# Side-chain edits in a minibinder against a MarR-type protein

The target was an HTH marR-type domain-containing protein from Actinomycetes.

Target sequence: MADTPYAPSRIRALPSWLLGRAAARGHRLVADALAAEGMRMMHHAVLSAVGELGPVSQAELGRTLRIDPKDMVAIVNDLQRDGLVTRTPDPRDRRKNAVEISADGRRRLRRTQQLGDEANAELTADLTPAEREQLVALLTRIALPEG

Starting binder sequence: GLEEFLEKLAMKIDFFMRFYGGVDFEYLRELAERFYKEGEITEEQYKEIMKILKVLEEIQKELEGDDKEENQ

Computed backbone of the complex, before any changes:
Amino acid sequence: MADTPYAPSRIRALPSWLLGRAAARGHRLVADALAAEGMRMMHHAVLSAVGELGPVSQAELGRTLRIDPKDMVAIVNDLQRDGLVTRTPDPRDRRKNAVEISADGRRRLRRTQQLGDEANAELTADLTPAEREQLVALLTRIALPEG
Amino acid sequence: GLEEFLEKLAMKIDFFMRFYGGVDFEYLRELAERFYKEGEITEEQYKEIMKILKVLEEIQKELEGDDKEENQ
């Protein structure tokens, strides 16, 4: 069903409804940006984690990201094939592999971050810079309470 | 088996929703294909799973794209 015949305007004015709508738009724009770079979401997440945590074992990556071992092996293999990471035996246990981001991998991350920034600029294109800054501050208070 | 497939599917949906707010359905179809090729699910189960994933993908696209307006 593409549409409902009727929905109250009060529902469309709720912050929770508006936030859901904005999030869906943002996801589409970011997903399109990653696809334009030929980067799948799981590969992007793993590459980002390797860049932040590396040198790091595949087992630790899997636990941190909650990605099962078979997927992690396949993803790291793909990233290595594309020259974005390297694998070396762990000096302390040669049965383990340490994964490390390559220079090409880091350049790819910077490029995908730039595209993500551009997607979010598009998402907020109808806002002034001041309104965007206020939006981020308000969303941070709502989404990331000090708990 | 089918139970293991569903568990892994749920883990991947959880991952996609946590990190991206949306699901890469091609990745989920690849999971189904892998389980079918490995003999873990039957052909009948595989076909039903693929039908369900298609419906879910279309729902996600409606949520993301239908309200980009009347660009149609």

All structures and binding effects here are model predictions, and experiments might show otherwise.

## Step 1: F16E

Judged by the prediction, F16E was a large loss for binding. In the starting design, which served as the first reference, F16 projected from the binder's first helix and packed against target M41 and M42. With glutamate there, no reliable bound arrangement emerged. Methionines offer a pliable, nonpolar surface that suits an aromatic ring, and a carboxylate pressed against them would probably give up its hydration for little in return. The edit was discarded.

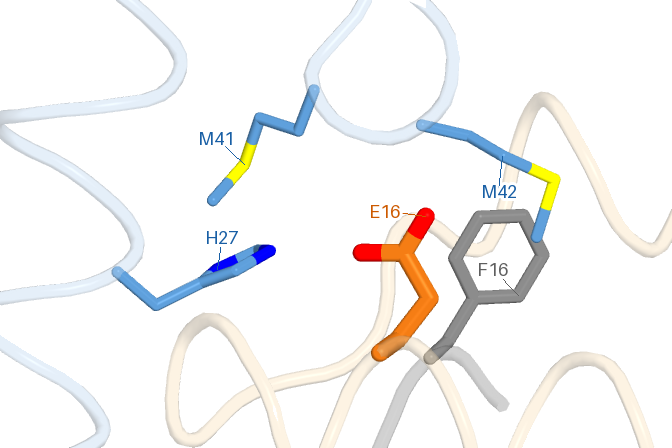
F16E is shown with target H27, M41 and M42, with the old side chain in gray, the new one in orange and target residues in blue. Throughout, dashed lines are the polar contacts of just the one model drawn; the text counts only contacts that most of the models share.

## Step 2: E26L/D67N/K68S

With E26L/D67N/K68S engineered into the binder, the target was predicted to find it an essentially unchanged partner. Binder position 26, in the second helix, only grazed target R40 as either glutamate or leucine. Positions 67 and 68, in the binder's C-terminal tail, had no lasting contact before or after. Binder Y27 gained packing and a hydrogen bond with target H43 and a hydrogen bond to the backbone of target M42, without evident benefit. The three charges removed seem to have been peripheral, and the starting design remained the reference.

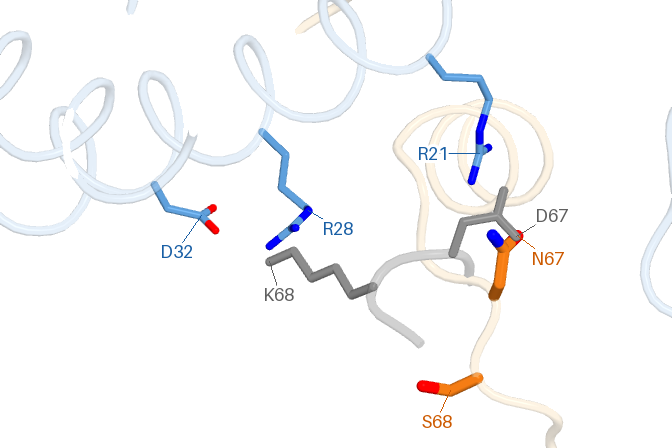
D67N and K68S are shown with target R21, R28 and D32.

## Step 3: D14L/E26Y/E30Q

D14L/E26Y/E30Q, compared with the reference, was predicted to reduce affinity sharply. Binder D14, in the first helix, had lain at the edge of target R66. In the second helix, E26 had brushed target R40 and E30 had formed a salt bridge with it. The variant could not be placed on the target with any confidence. Stripping three acids from the vicinity of arginines plausibly spoiled the charge match, although the blame could not be assigned to any one edit. None was kept.

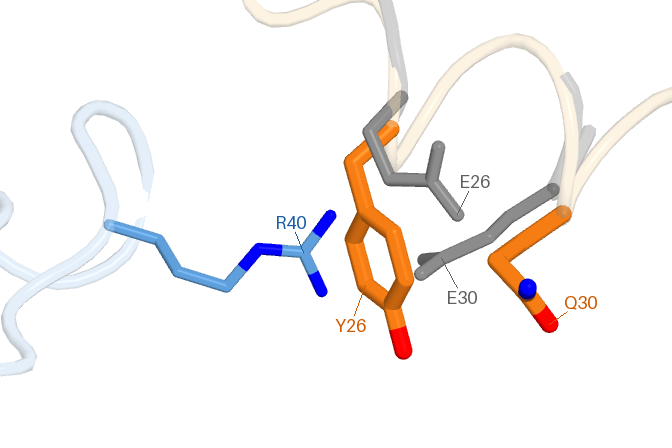
E26Y and E30Q are shown with target R40, with the variant laid onto the earlier design's pose.

## Step 4: F19M

The computed outcome of F19M was a gain in binding. F19, in the binder's first helix, had packed against target L65, whereas methionine touched both L65 and A45 only lightly. The improvement therefore did not come with closer packing at this position. A flexible, unbranched side chain may have fitted the available space more easily than a rigid ring while keeping the site nonpolar. The F19M variant became the reference.

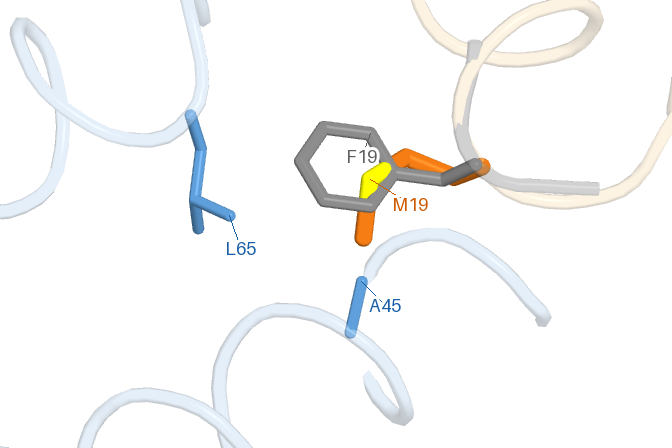
F19M is shown with target A45 and L65.

## Step 5: G21Q

After G21Q, the binder was predicted to hold the target more loosely than the reference did. Position 21 lay in the loop following the binder's first helix, and both residues made only glancing contact with target H27, so the contacts did not explain the loss. Glycine can adopt backbone angles that are costly for other residues, and this turn may have relied on that freedom. G21 was retained.

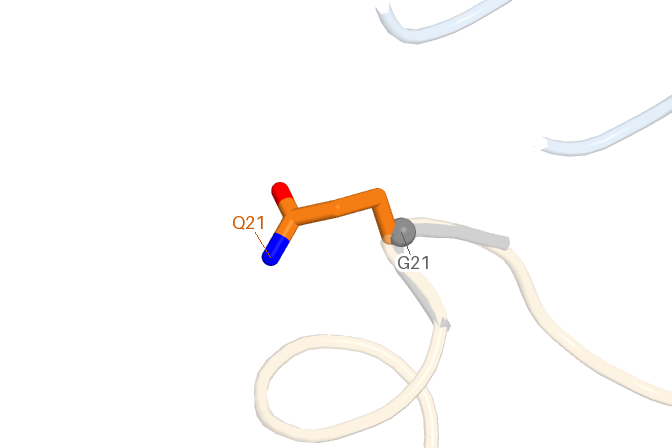
G21Q is shown, with no target residue close enough to be drawn.

## Step 6: F16W

The predicted binding call for F16W was a large loss. Tryptophan packed against target M41 and M42, just as phenylalanine had. Salt bridges also appeared between binder K12 and target D68 and between binder D24 and target R40, so the contacts gave no obvious reason for the decline. The larger indole may have fitted the methionine surface poorly. Together with F16E, this suggested a site that selected for size and shape as well as nonpolar character. F16 stayed.

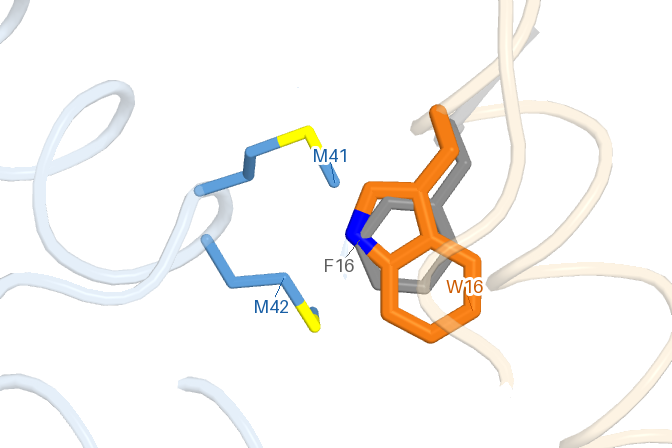
F16W is shown with target M41 and M42.

## Step 7: E69R

By the model's account, E69R was a non-event for binding. Neither glutamate nor arginine at this position in the binder's tail made a persistent contact with the target. A salt bridge between binder K12 and target D68 appeared elsewhere, with no net effect. Even a charge reversal seemed to matter little on a residue that did not engage the target, and the reference was unchanged.

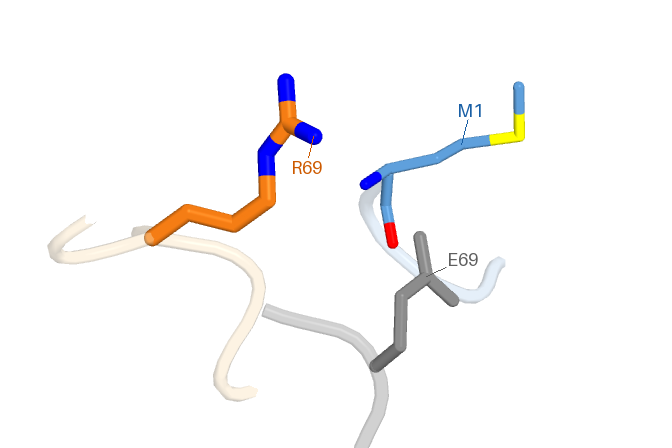
E69R is shown with target M1, with the old binder laid onto the new pose.

## Step 8: Y27F

Once Y27F was introduced, the target was expected to find the binder a tighter partner. In the reference, Y27 of the second helix packed against target R40, M42 and H43 and hydrogen-bonded to H43. Phenylalanine kept the packing without the hydrogen bond. Elsewhere, binder D24 came to rest against target M41, and binder R34 against target K70. The hydroxyl may have cost more to remove from water than its bond repaid, or its removal may have let neighboring residues settle. The new reference carried F19M/Y27F.

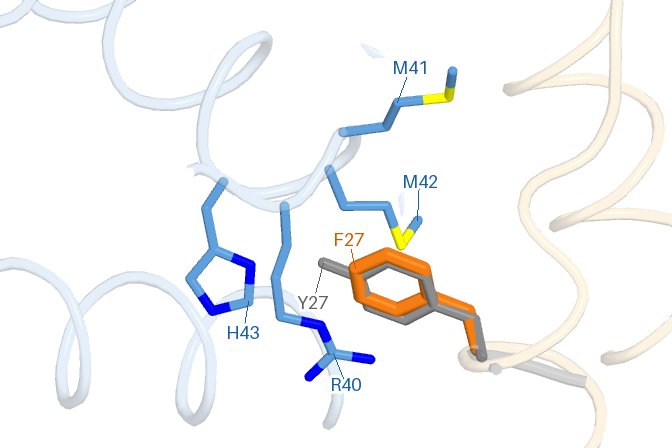
Y27F is shown with target R40, M41, M42 and H43.

## Step 9: E64Q

Relative to the reference, E64Q was predicted to reduce affinity. E64, at the end of the binder's third helix, had packed against target A24 and R28, with a hydrogen bond to H27 and a salt bridge to R28. Glutamine kept only the packing on R28.

The binder's D24 and R34 also lost their new packing, while its Y20, G21 and D66 gained contacts with target L34, H27 and R28, respectively. In this background, the neutral amide apparently could not stand in for a carboxylate beside the arginine. The edit was not adopted at this step.

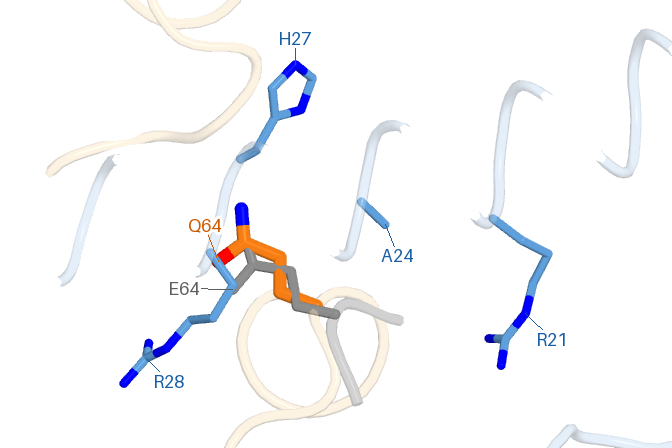
E64Q is shown with target R21, A24, H27 and R28.

## Step 10: F27V/E64I/G65E

The modelled result of F27V/E64I/G65E was a large loss of binding. Valine at binder position 27 scarcely reached target R40 and M42, where the ring had packed. Isoleucine at 64 still lay against target A24 and R28 but could form neither the hydrogen bond nor the salt bridge. In the tail, G65E gave up a faint contact with target R21.

The salt bridge from binder D14 to target R66 and the packing of binder R34 on target K70 disappeared as well. With several regions disturbed at once, no single cause could be identified, and the variant was set aside.

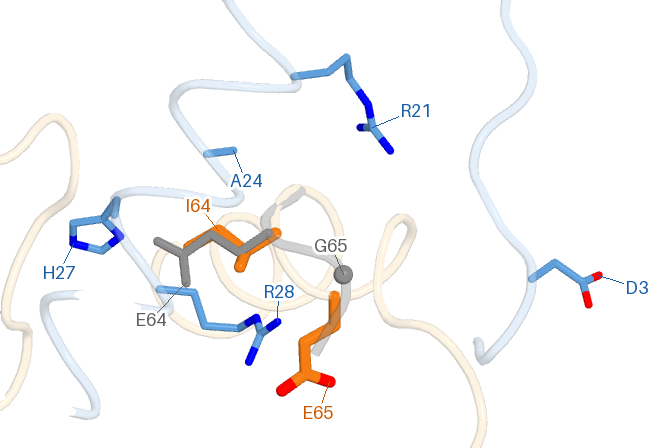
E64I and G65E are shown with target D3, R21, A24, H27 and R28.

## Step 11: D67F

After D67F, the binder was expected to hold the target about as tightly as the reference did. The aspartate in the binder's tail had sat near the like charge of target D3. Phenylalanine instead packed against target R25, R28, L29 and E122, while binder D24 lost its packing on target M41. Relieving a repulsion and adding a contact patch might seem helpful, but pinning down a flexible tail carries a cost that may have cancelled the benefit. The edit was not carried forward.

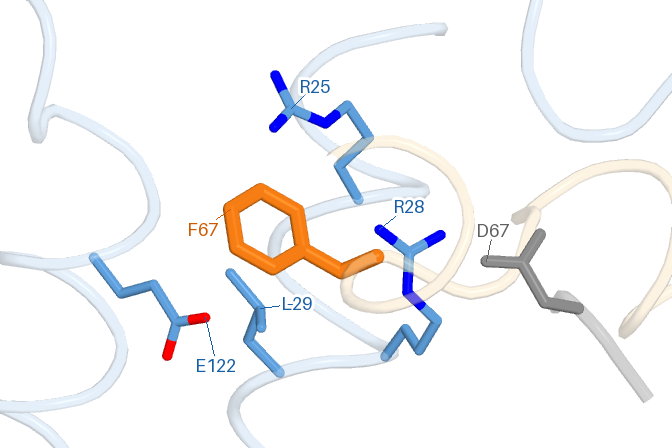
D67F is shown with target R25, R28, L29 and E122, with the old binder laid onto the new pose.

## Step 12: E30F

For E30F, the computed verdict on binding was a large loss. The salt bridge from the binder's second helix to target R40 vanished, and the phenylalanine found no stable partner. Binder F27 also lost its packing on target R40 and H43, as did binder M11 on target D68. New contacts from binder K12 to target M42, D68 and D71 did not compensate. E30 may have both paired with R40 and helped position it for neighboring residues, and it was retained.

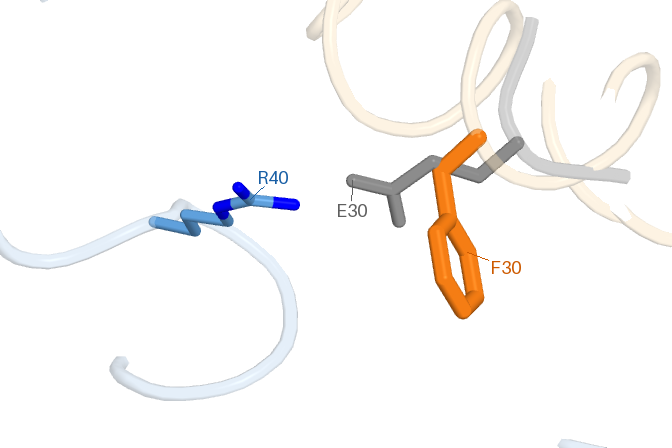
E30F is shown with target R40.

## Step 13: A10K/F27S/E64Q

On the strength of the prediction, A10K/F27S/E64Q was a gain for binding. Position 10, in the binder's first helix, made no sustained target contact as alanine or lysine. Serine at 27 only skimmed target R40 and M42, and glutamine at 64 again kept just the packing on target R28. Binder Y20 gained packing on target L34. Binder D24 exchanged its packing on target M41 for a salt bridge with R40, while binder D14 lost its bridge to target R66.

The edited side chains made less contact than before, so their contacts did not explain the gain. A small polar residue at 27 may have given D24 better access to R40, and K10 may have acted through the binder's own helix, but neither edit was tested alone. Since E64Q by itself had been unfavorable, it was either outweighed here or behaved differently in combination. All three edits joined F19M in the new reference.

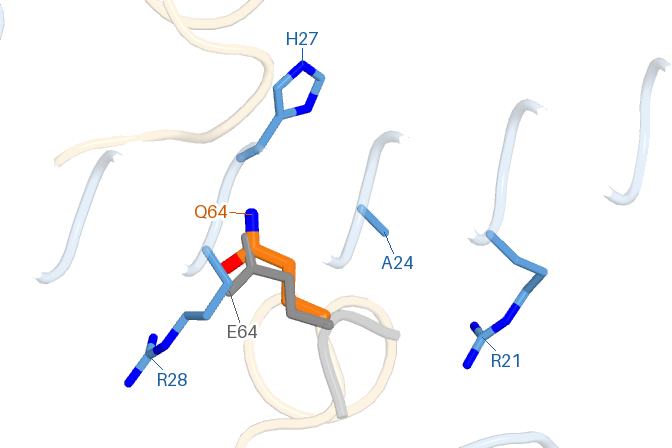
E64Q is shown with target R21, A24, H27 and R28.

## Step 14: R18Q/L63F/Q64I

With R18Q/L63F/Q64I built in, the target was predicted to find the binder a looser partner. R18, in the binder's first helix, had hydrogen-bonded to the backbone of target L65 and packed against target R66 despite their like charges. Glutamine maintained neither contact. In the third helix, L63F lost a hydrogen bond from the binder's backbone to target R21, while isoleucine at 64 preserved the packing on target R28. Either lost hydrogen bond could have contributed, and the edits were dropped.

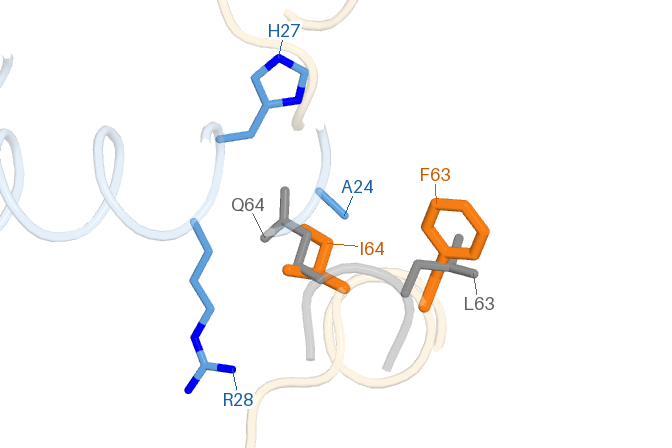
Q64I and L63F are shown with target A24, H27 and R28.

## Step 15: R18V

R18V, set against the reference, was predicted to lower affinity. Valine had no steady contact with the target, so the hydrogen bond to the backbone of target L65 and the packing on target R66 were again lost. This single edit suggested that the arginine's reach and hydrogen bonding were worth more than the repulsion from its neighbor, although valine's poorer fit in helices may also have counted. R18 stayed.

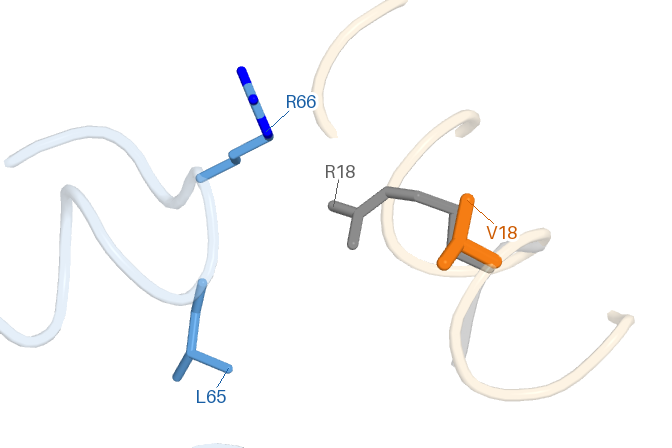
R18V is shown with target L65 and R66.

## Step 16: K12N/L63F/Q64I

The predicted outcome of K12N/L63F/Q64I was a large loss of binding. K12, in the binder's first helix, had formed a salt bridge with target D71, whereas the shorter, neutral asparagine lay against target M42. This time binder F63 kept the backbone hydrogen bond to target R21 and packed on A24, and binder I64 packed on target A24 and R28.

The same two third-helix edits had accompanied a smaller loss in step 14. That made the broken salt bridge the likeliest cause, though K12N was never isolated. The reference stood.

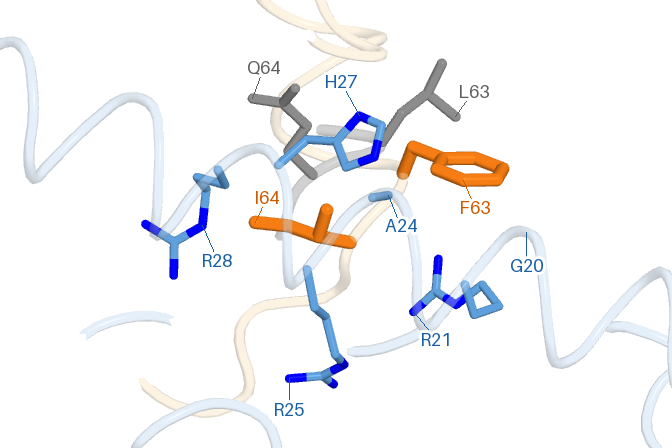
Q64I and L63F are shown with target G20, R21, A24, R25, H27 and R28.

## Step 17: E30F

After E30F, now in the background containing S27, the binder was predicted to hold the target more loosely than the reference did. As in step 12, the salt bridge to target R40 disappeared and the ring made no lasting contact. The penalty was smaller, perhaps because there was no F27 packing left to disrupt, or because binder D24 also paired with R40. The edit was rejected.

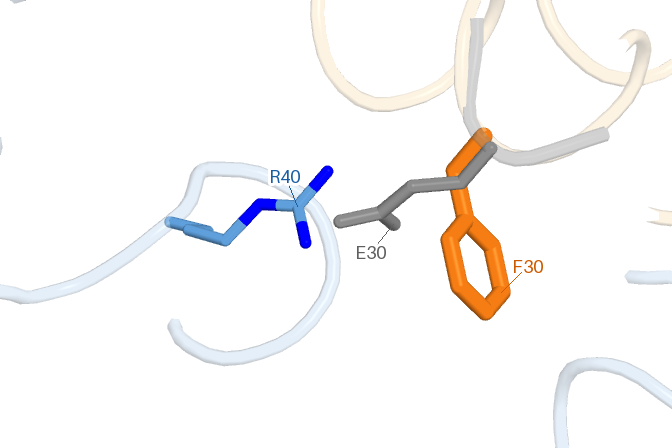
E30F is shown with target R40.

## The resulting design

The best design was the reference established in step 13, which differed from the start by A10K/F19M/Y27S/E64Q. It was predicted to bind far better than the starting design, with a confidently modelled interface.

Final binder sequence: GLEEFLEKLKMKIDFFMRMYGGVDFESLRELAERFYKEGEITEEQYKEIMKILKVLEEIQKELQGDDKEENQ

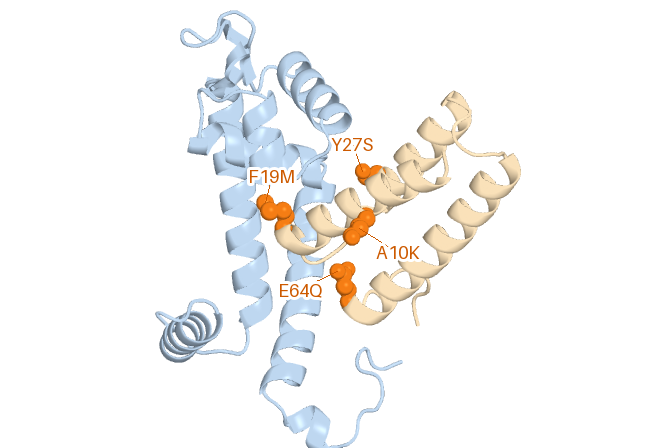
The whole final complex is shown with the target in pale blue, the binder in pale orange and the side chains that differ from the start as orange spheres.

## What the target wanted from a binder

The predictions favored a nonpolar core presented by the binder's first helix. F16 lay on target M41 and M42, and neither glutamate nor tryptophan could replace it. Binder F15 packed on target M42, A45 and I67, and binder M11 on target I67 and D68. Binder Y20 packed on target L34, M41 and A45 and hydrogen-bonded to H44 and to the backbone of M41 and A45, although these three binder positions were never varied. Beside the core, methionine was preferred to phenylalanine at 19, and glycine to glutamine at 21.

Around the core, the predictions favored complementary charges. Binder acids D24 and E30 faced target R40, with the best evidence for E30, while basic K8, K12 and R34 met target D68 and D71. Binder R18 was worth keeping for its apparent role at target L65 and R66, despite the like charge. Farther out, the backbone of binder L63 bonded to target R21, and binder Q64 and D66 met target R28. Glutamate at 64 had done better than glutamine when compared directly, and position 27 did not need a ring in the final combination.

The changes to avoid were added charge or bulk at 16, loss of the acid at 30, and shorter neutral residues at 18 and probably 12. Edits to binder positions 67 to 69 brought no predicted benefit, even when they added contact with the target.